Q: What is the target?

A: A bacterial protein containing a HicB-like antitoxin domain, from a toxin-antitoxin system. The binder is a nanobody.

Q: These are the starting sequences, numbered sequentially rather than by an antibody scheme.

Target: MKTFGRIYRAIVEPDDPKGFVAILPAIPGLVAHGDSEETAVGLLRELLRNRLVQLEGAGQSLPEDNIQIVWDEEDEEAGAKLITVEV

Binder: QVQLQESGGGLVQAGGSLRLTCALSERNDSINSLGWFRQPPGKEREFVASLSLLLRRTHYTDSVKGRFTISRDNAENTLYLQMNSLKTEDTAVYYCAASSTIGAKSPSDYDYWGQGTQVTVSS

Where is the site?

A: It spans a hydrophobic patch around the target's Ile11, Ile23 and Pro25, a loop from Ile67 to Asp72, and acidic residues including Glu13, Glu74 and Asp75. All structures and binding effects here are computed predictions, not measurements.

Q: Would G103A be a step backward for this binder?

A: Yes, predicted binding worsens. Gly103 in CDR3 only grazes target Val70, whereas alanine packs against it. Added contact is no guarantee of a gain, and the loop may need glycine's small size or flexibility. Glycine stays.

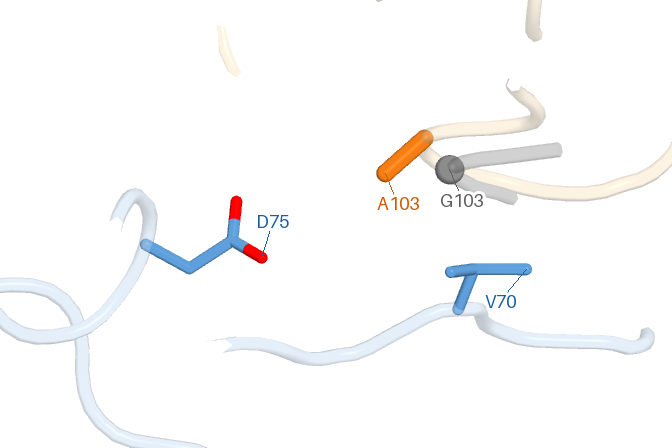
G103A near Val70 and Asp75, with the old side chain gray, the new one orange and target residues blue. Each close-up shows one of several predicted models, with close polar atoms joined by dashes; the description keeps to bonds found in a majority of the models.

Q: Were the binder to carry I102W, how would it fare?

A: Likely better than the parent sequence. In CDR3, tryptophan keeps isoleucine's packing on target Pro25 and Ile69 and its backbone hydrogen bonds with Gln68 and Val70. It gives up Ile67 but reaches Ile11, Trp71 and Asp75, so the broad ring probably fills this largely hydrophobic site more completely. Binder Asn32 also gains a hydrogen bond to the Pro25 backbone, while binder Leu54 and Leu55 add packing. I102W joins the parent sequence.

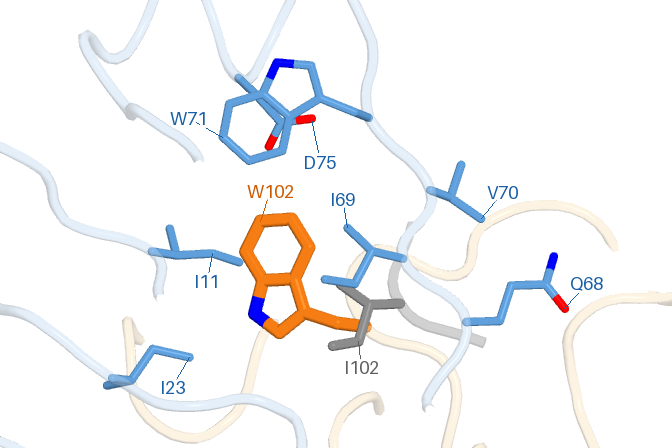
I102W among target Ile11, Ile23, Ile69, Val70, Trp71 and Asp75.

Q: How does D109E compare with that parent sequence?

A: It probably matches it. Either acid at this CDR3 position only brushes target Gln68 and Val70, so the extra length seems to offer nothing. Aspartate stays.

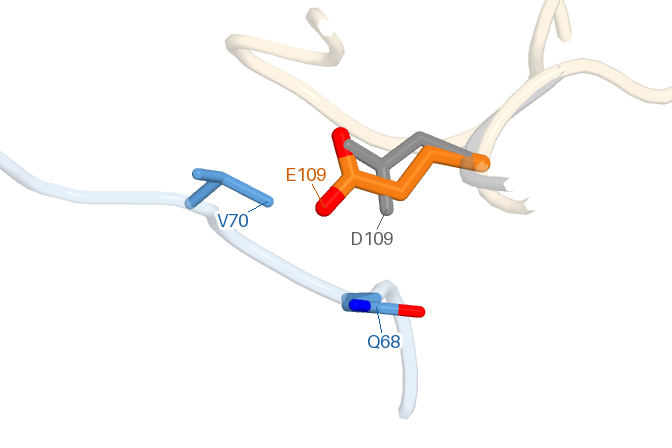
D109E beside target Gln68 and Val70.

Q: Would the T58A variant bind better or worse?

A: Better, by prediction, and it is carried forward. Neither threonine nor alanine at this CDR2 position touches the target steadily. Binder Asn32 gains packing on target Pro25, but the contacts leave the cause unclear.

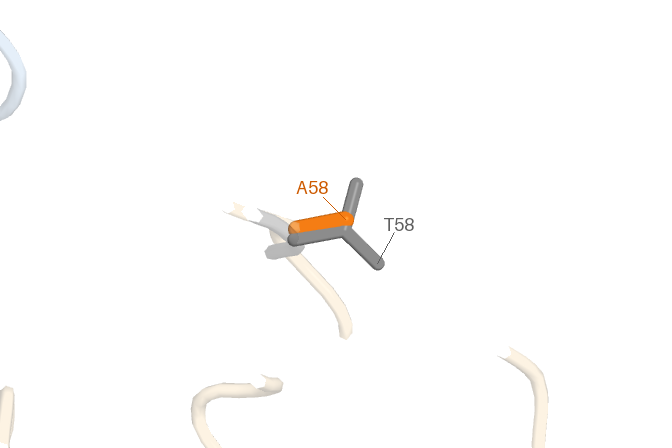
T58A, with no target residue close enough to draw.

Q: What is the expected outcome of S100K?

A: Probably unchanged binding. Ser100 in CDR3 skims target Ile67 and Gln68, and lysine skims only Ile67, finding no partner for its charge. Serine remains.

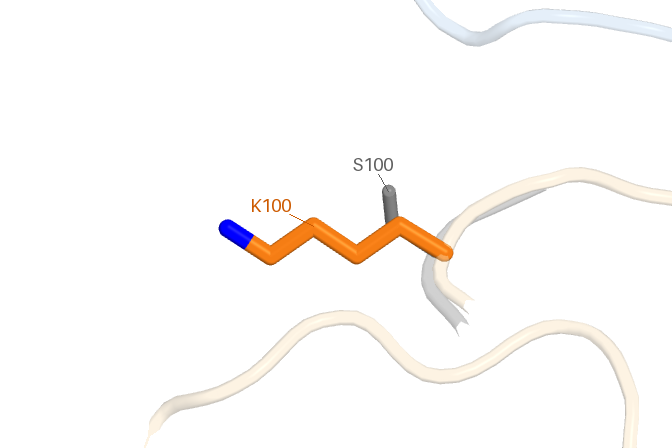
S100K, with no target residue near enough to show.

Q: True or false: R56K would favor binding.

A: False; predicted binding is unaffected. Arg56 in CDR2 has no steady contact, while lysine hydrogen-bonds to the backbone of target Asp16, and binder Leu54 gains packing on Gly29. These bring no evident benefit, so arginine stays.

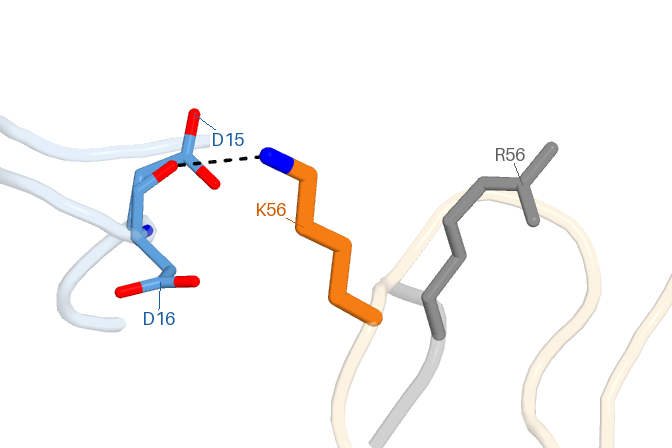
R56K near target Asp15 and Asp16.

Q: With T58A in place, would D109E be a setback?

A: No, more like standing still in the predictions. Both acids again just graze target Gln68 and Val70, and the parent sequence holds.

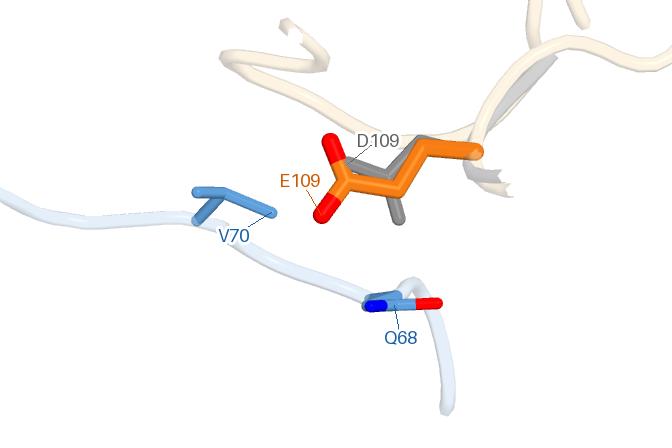
D109E alongside target Gln68 and Val70.

Q: How would a binder carrying L54V fare?

A: Likely worse than the parent sequence. Valine in CDR2 packs on target Ile23 and Val31 as leucine does, but binder Trp102 loses its contact with Pro25. The shorter, beta-branched side chain may seat the binder less well. Leucine is kept.

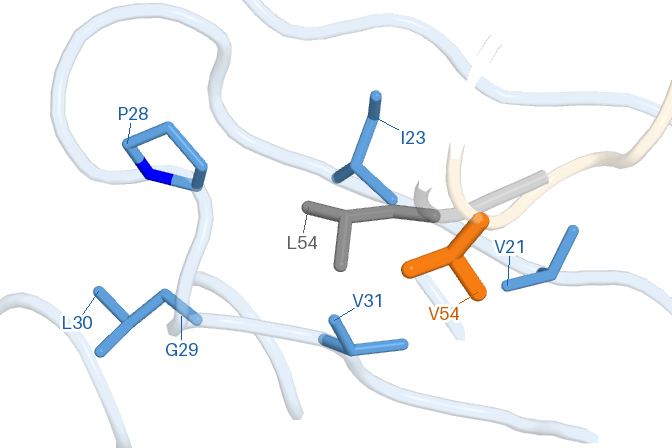
L54V facing target Val21, Ile23, Pro28, Gly29 and Val31.

Q: How does D29P+S52N affect the binder?

A: It probably outperforms the parent sequence, and both substitutions are adopted. Position 29 in CDR1 only brushes target Pro28 before and after, and position 52 in CDR2 has no steady contact either way. Binder Leu54 trades target Ile23 for Gly29. An effect on loop shape is plausible, but neither substitution can be credited alone.

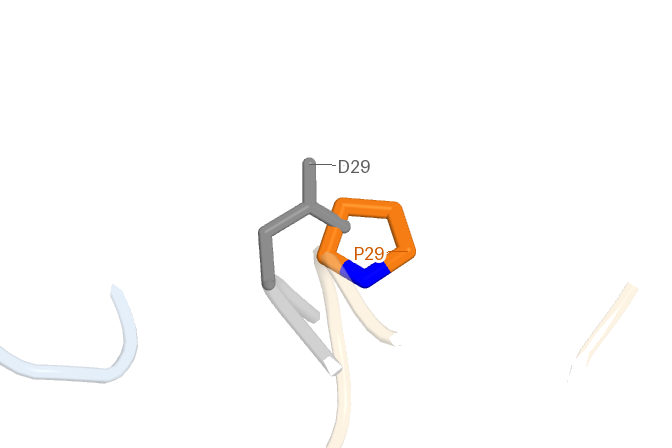
D29P, with no target residue close enough to draw.

Q: On this new parent sequence, would L54V bind better or worse?

A: Worse, the predictions say. Leucine packs on target Gly29 and Val31, and valine on Ile23 and Val31. Valine falls short on both backgrounds, suggesting that shape matters here as well as hydrophobicity. Leucine stays.

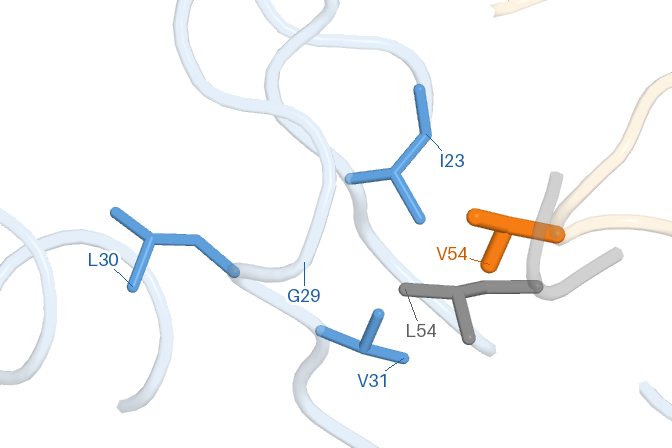
L54V against target Ile23, Gly29, Leu30 and Val31.

Q: What is expected of D109E on this background?

A: Probably no change. Aspartate skims target Gln68 and Val70, and glutamate only Val70. Binder Arg56 gains a salt bridge with Asp15 and binder Leu54 regains Ile23, without apparent benefit. The substitution is left out.

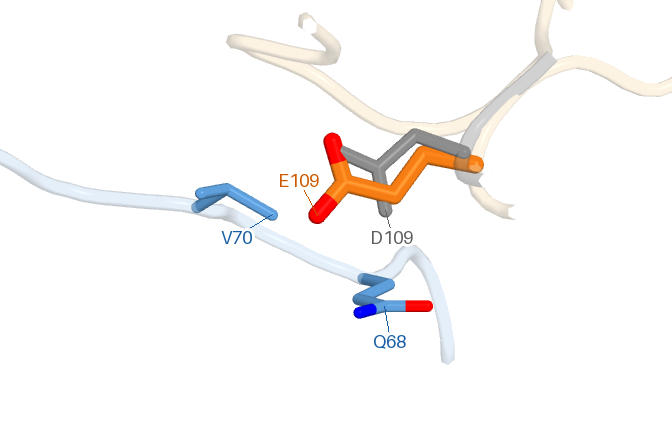
D109E next to target Gln68 and Val70.

Q: True or false: G103F would favor binding.

A: False; it is predicted to disfavor binding strongly. Where glycine grazes target Val70, phenylalanine packs on Ile11 and Trp71, and the binder shifts. Despite some new contacts, binder Asn32 loses its hold on Pro25 and binder Leu54 loses Gly29. Together with alanine, this suggests poor tolerance for a side chain here, and glycine remains.

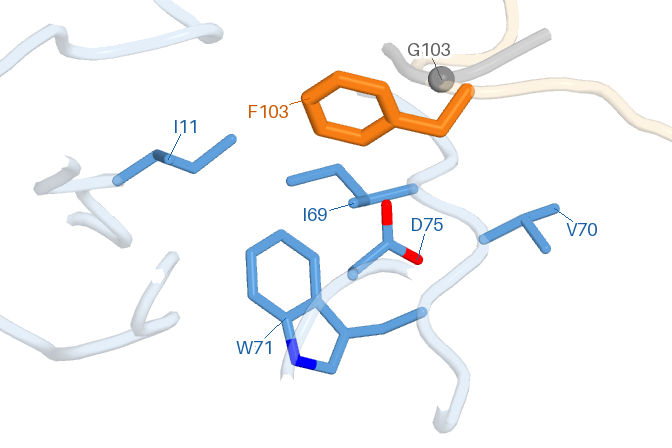
G103F among target Ile11, Ile69, Val70, Trp71 and Asp75.

Q: Would N32W+K105H be a step backward?

A: Yes, predicted binding worsens greatly, and the pair is dropped. In the parent sequence, Asn32 in CDR1 hydrogen-bonds to the target's Pro25 backbone and packs on Pro25 and Pro28, while Lys105 in CDR3 forms a salt bridge with Asp72. The variant cannot be placed reliably on the target. Tryptophan may be too bulky, and histidine is shorter than lysine and mostly uncharged, but their effects cannot be separated.

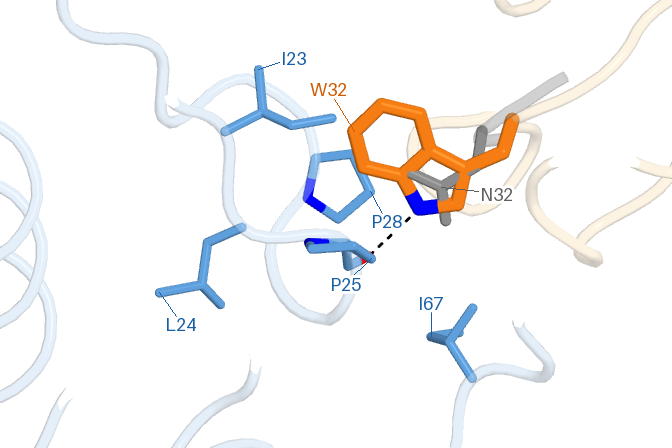
N32W near target Ile23, Leu24, Pro25, Pro28 and Ile67.

Q: Were the binder to carry S100K now, how would it fare?

A: Likely on par with the parent sequence, which stands. Serine and lysine both merely brush target Ile67, and renewed packing of binder Leu54 on Ile23 makes no evident difference.

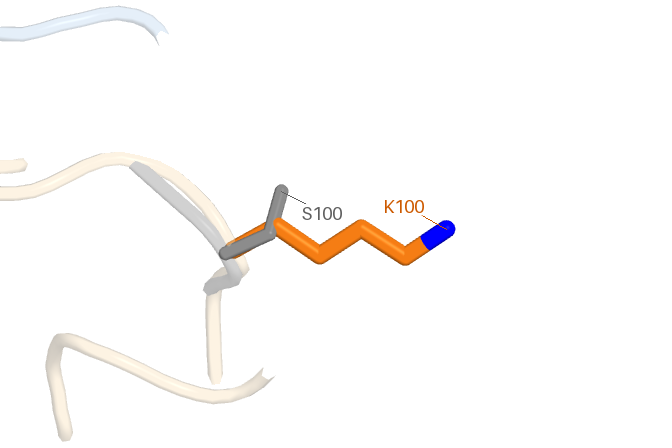
S100K, without any target residue in drawing range.

Q: How does T101S+W102K compare?

A: It probably underperforms by a wide margin and is discarded. Thr101 in CDR3 normally packs on target Gln68 and Val70, beside Trp102 in its hydrophobic site, but this variant has no dependable modelled placement. Replacing the ring with a charged chain is a plausible cause, though serine's missing methyl group may contribute.

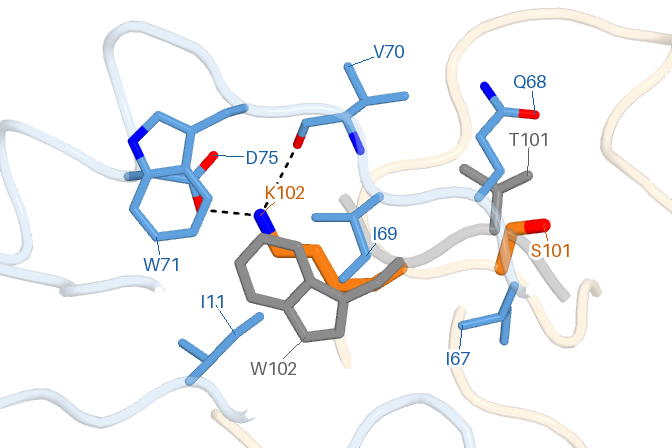
T101S+W102K near target Ile11, Gln68, Ile69, Val70 and Trp71.

Q: Would R57Q+D109E bind better or worse?

A: Far worse, by prediction. Arg57 in CDR2 forms salt bridges with target Glu13 and Asp75 and packs on Asp75 and Ala78; neutral glutamine keeps only Ala78. Glu109 just grazes Val70. Binder Asn32 loses packing on Pro25, and a new salt bridge from binder Arg56 to Asp15 does not compensate. Since D109E alone is neutral, the lost charge at 57 is the likely cause. Neither is kept.

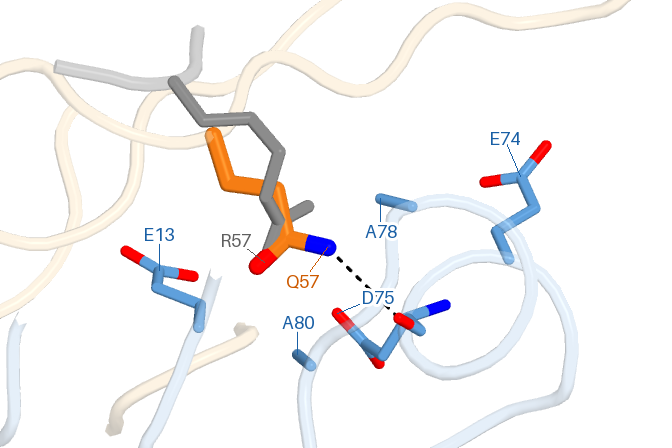
R57Q near target Glu13, Glu74, Asp75, Ala78 and Ala80.

Q: What is the expected outcome of I31V?

A: Probably unchanged binding. Both side chains in CDR1 scarcely reach target Pro28, so one carbon fewer seems immaterial. Isoleucine stays.

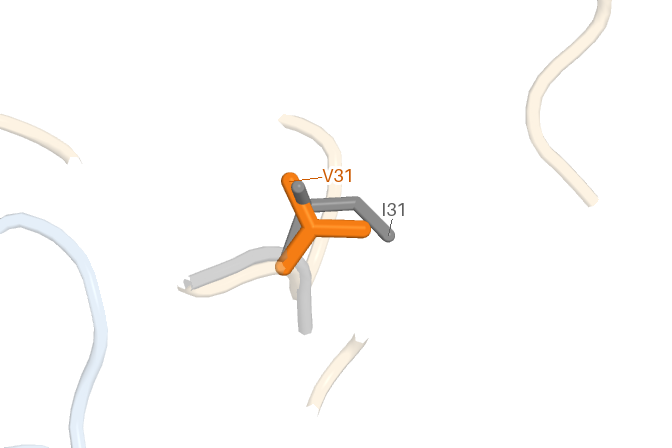
I31V, with no target residue near enough to show.

Q: True or false: T101R would favor binding.

A: False; predicted binding falls sharply. Arginine keeps threonine's packing on target Gln68 and Val70 and adds a hydrogen bond to Gln68. Yet although packing appears elsewhere, binder Asn32 loses both its hydrogen bond and its packing with Pro25, and binder Leu54 loses Val31. The long side chain may disturb how the other loops sit. Threonine remains.

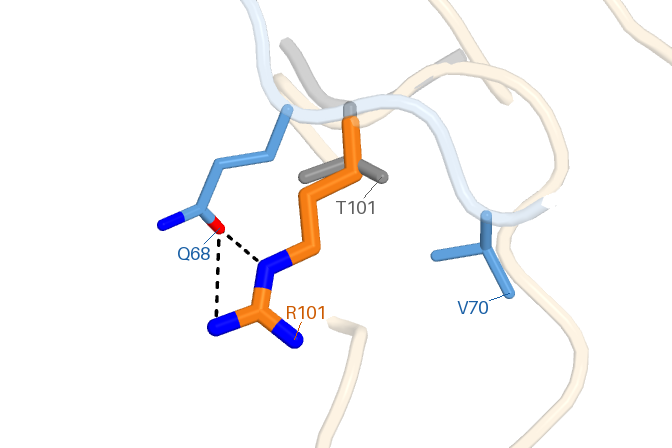
T101R beside target Gln68 and Val70.

Q: Would K105R be a step backward?

A: No, predicted binding stays about level. Lysine forms a salt bridge with target Asp72, and arginine extends this to Glu74 and Asp75. A positive charge here may already be enough, so lysine stays.

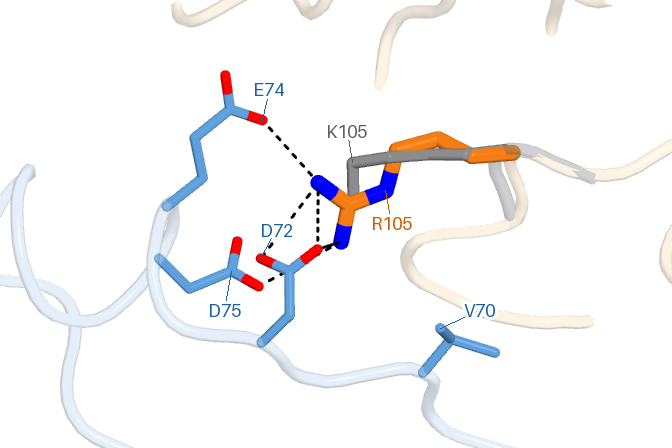
K105R near target Val70, Asp72, Glu74 and Asp75.

Q: Which design is best overall?

A: The one carrying D29P+S52N+T58A+I102W. It is predicted to bind far better than the starting design, with a confidently modelled interface.

Its sequence is: QVQLQESGGGLVQAGGSLRLTCALSERNPSINSLGWFRQPPGKEREFVASLNLLLRRAHYTDSVKGRFTISRDNAENTLYLQMNSLKTEDTAVYYCAASSTWGAKSPSDYDYWGQGTQVTVSS

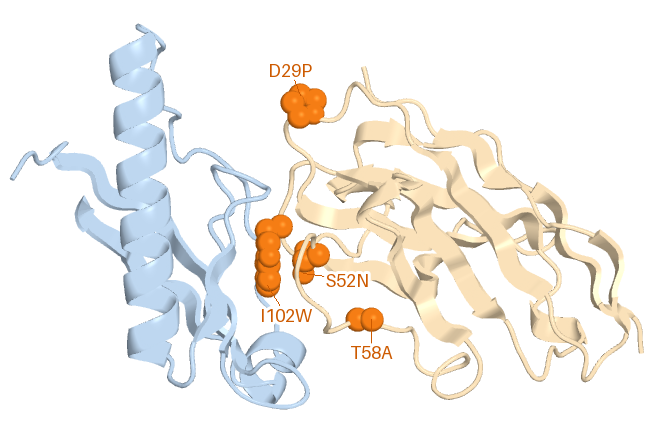
The whole final complex, with the target pale blue, the binder pale orange and side chains that differ from the start as orange spheres.

Q: What does this target want from a binder?

A: The predictions favor a large aromatic residue at binder position 102, where tryptophan covers target Ile11, Pro25, Ile69 and Trp71 while its backbone pairs with Gln68 and Val70. On either side, they favor compact Thr101 and Gly103. Binder leucines 53 to 55 cover the surface around target Val21, Ile23, Pro28 and Val31, with leucine preferred over valine at 54, and binder Asn32 holds the Pro25 backbone.

The target's acidic residues appear to want positive partners: binder Arg57 for Glu13 and Asp75, and lysine or arginine at 105 for Asp72. Binder His59 and framework Lys65 engage Glu74. Binder positions 31, 56, 100 and 109 tolerate the substitutions tried, while Ala58 and the Pro29 and Asn52 pair are favored despite little direct contact.

The predictions argue against bulk at 101, a side chain at 103, removing the charge at 57, and the paired changes N32W+K105H and T101S+W102K. A new contact is a poor trade when it costs established ones elsewhere.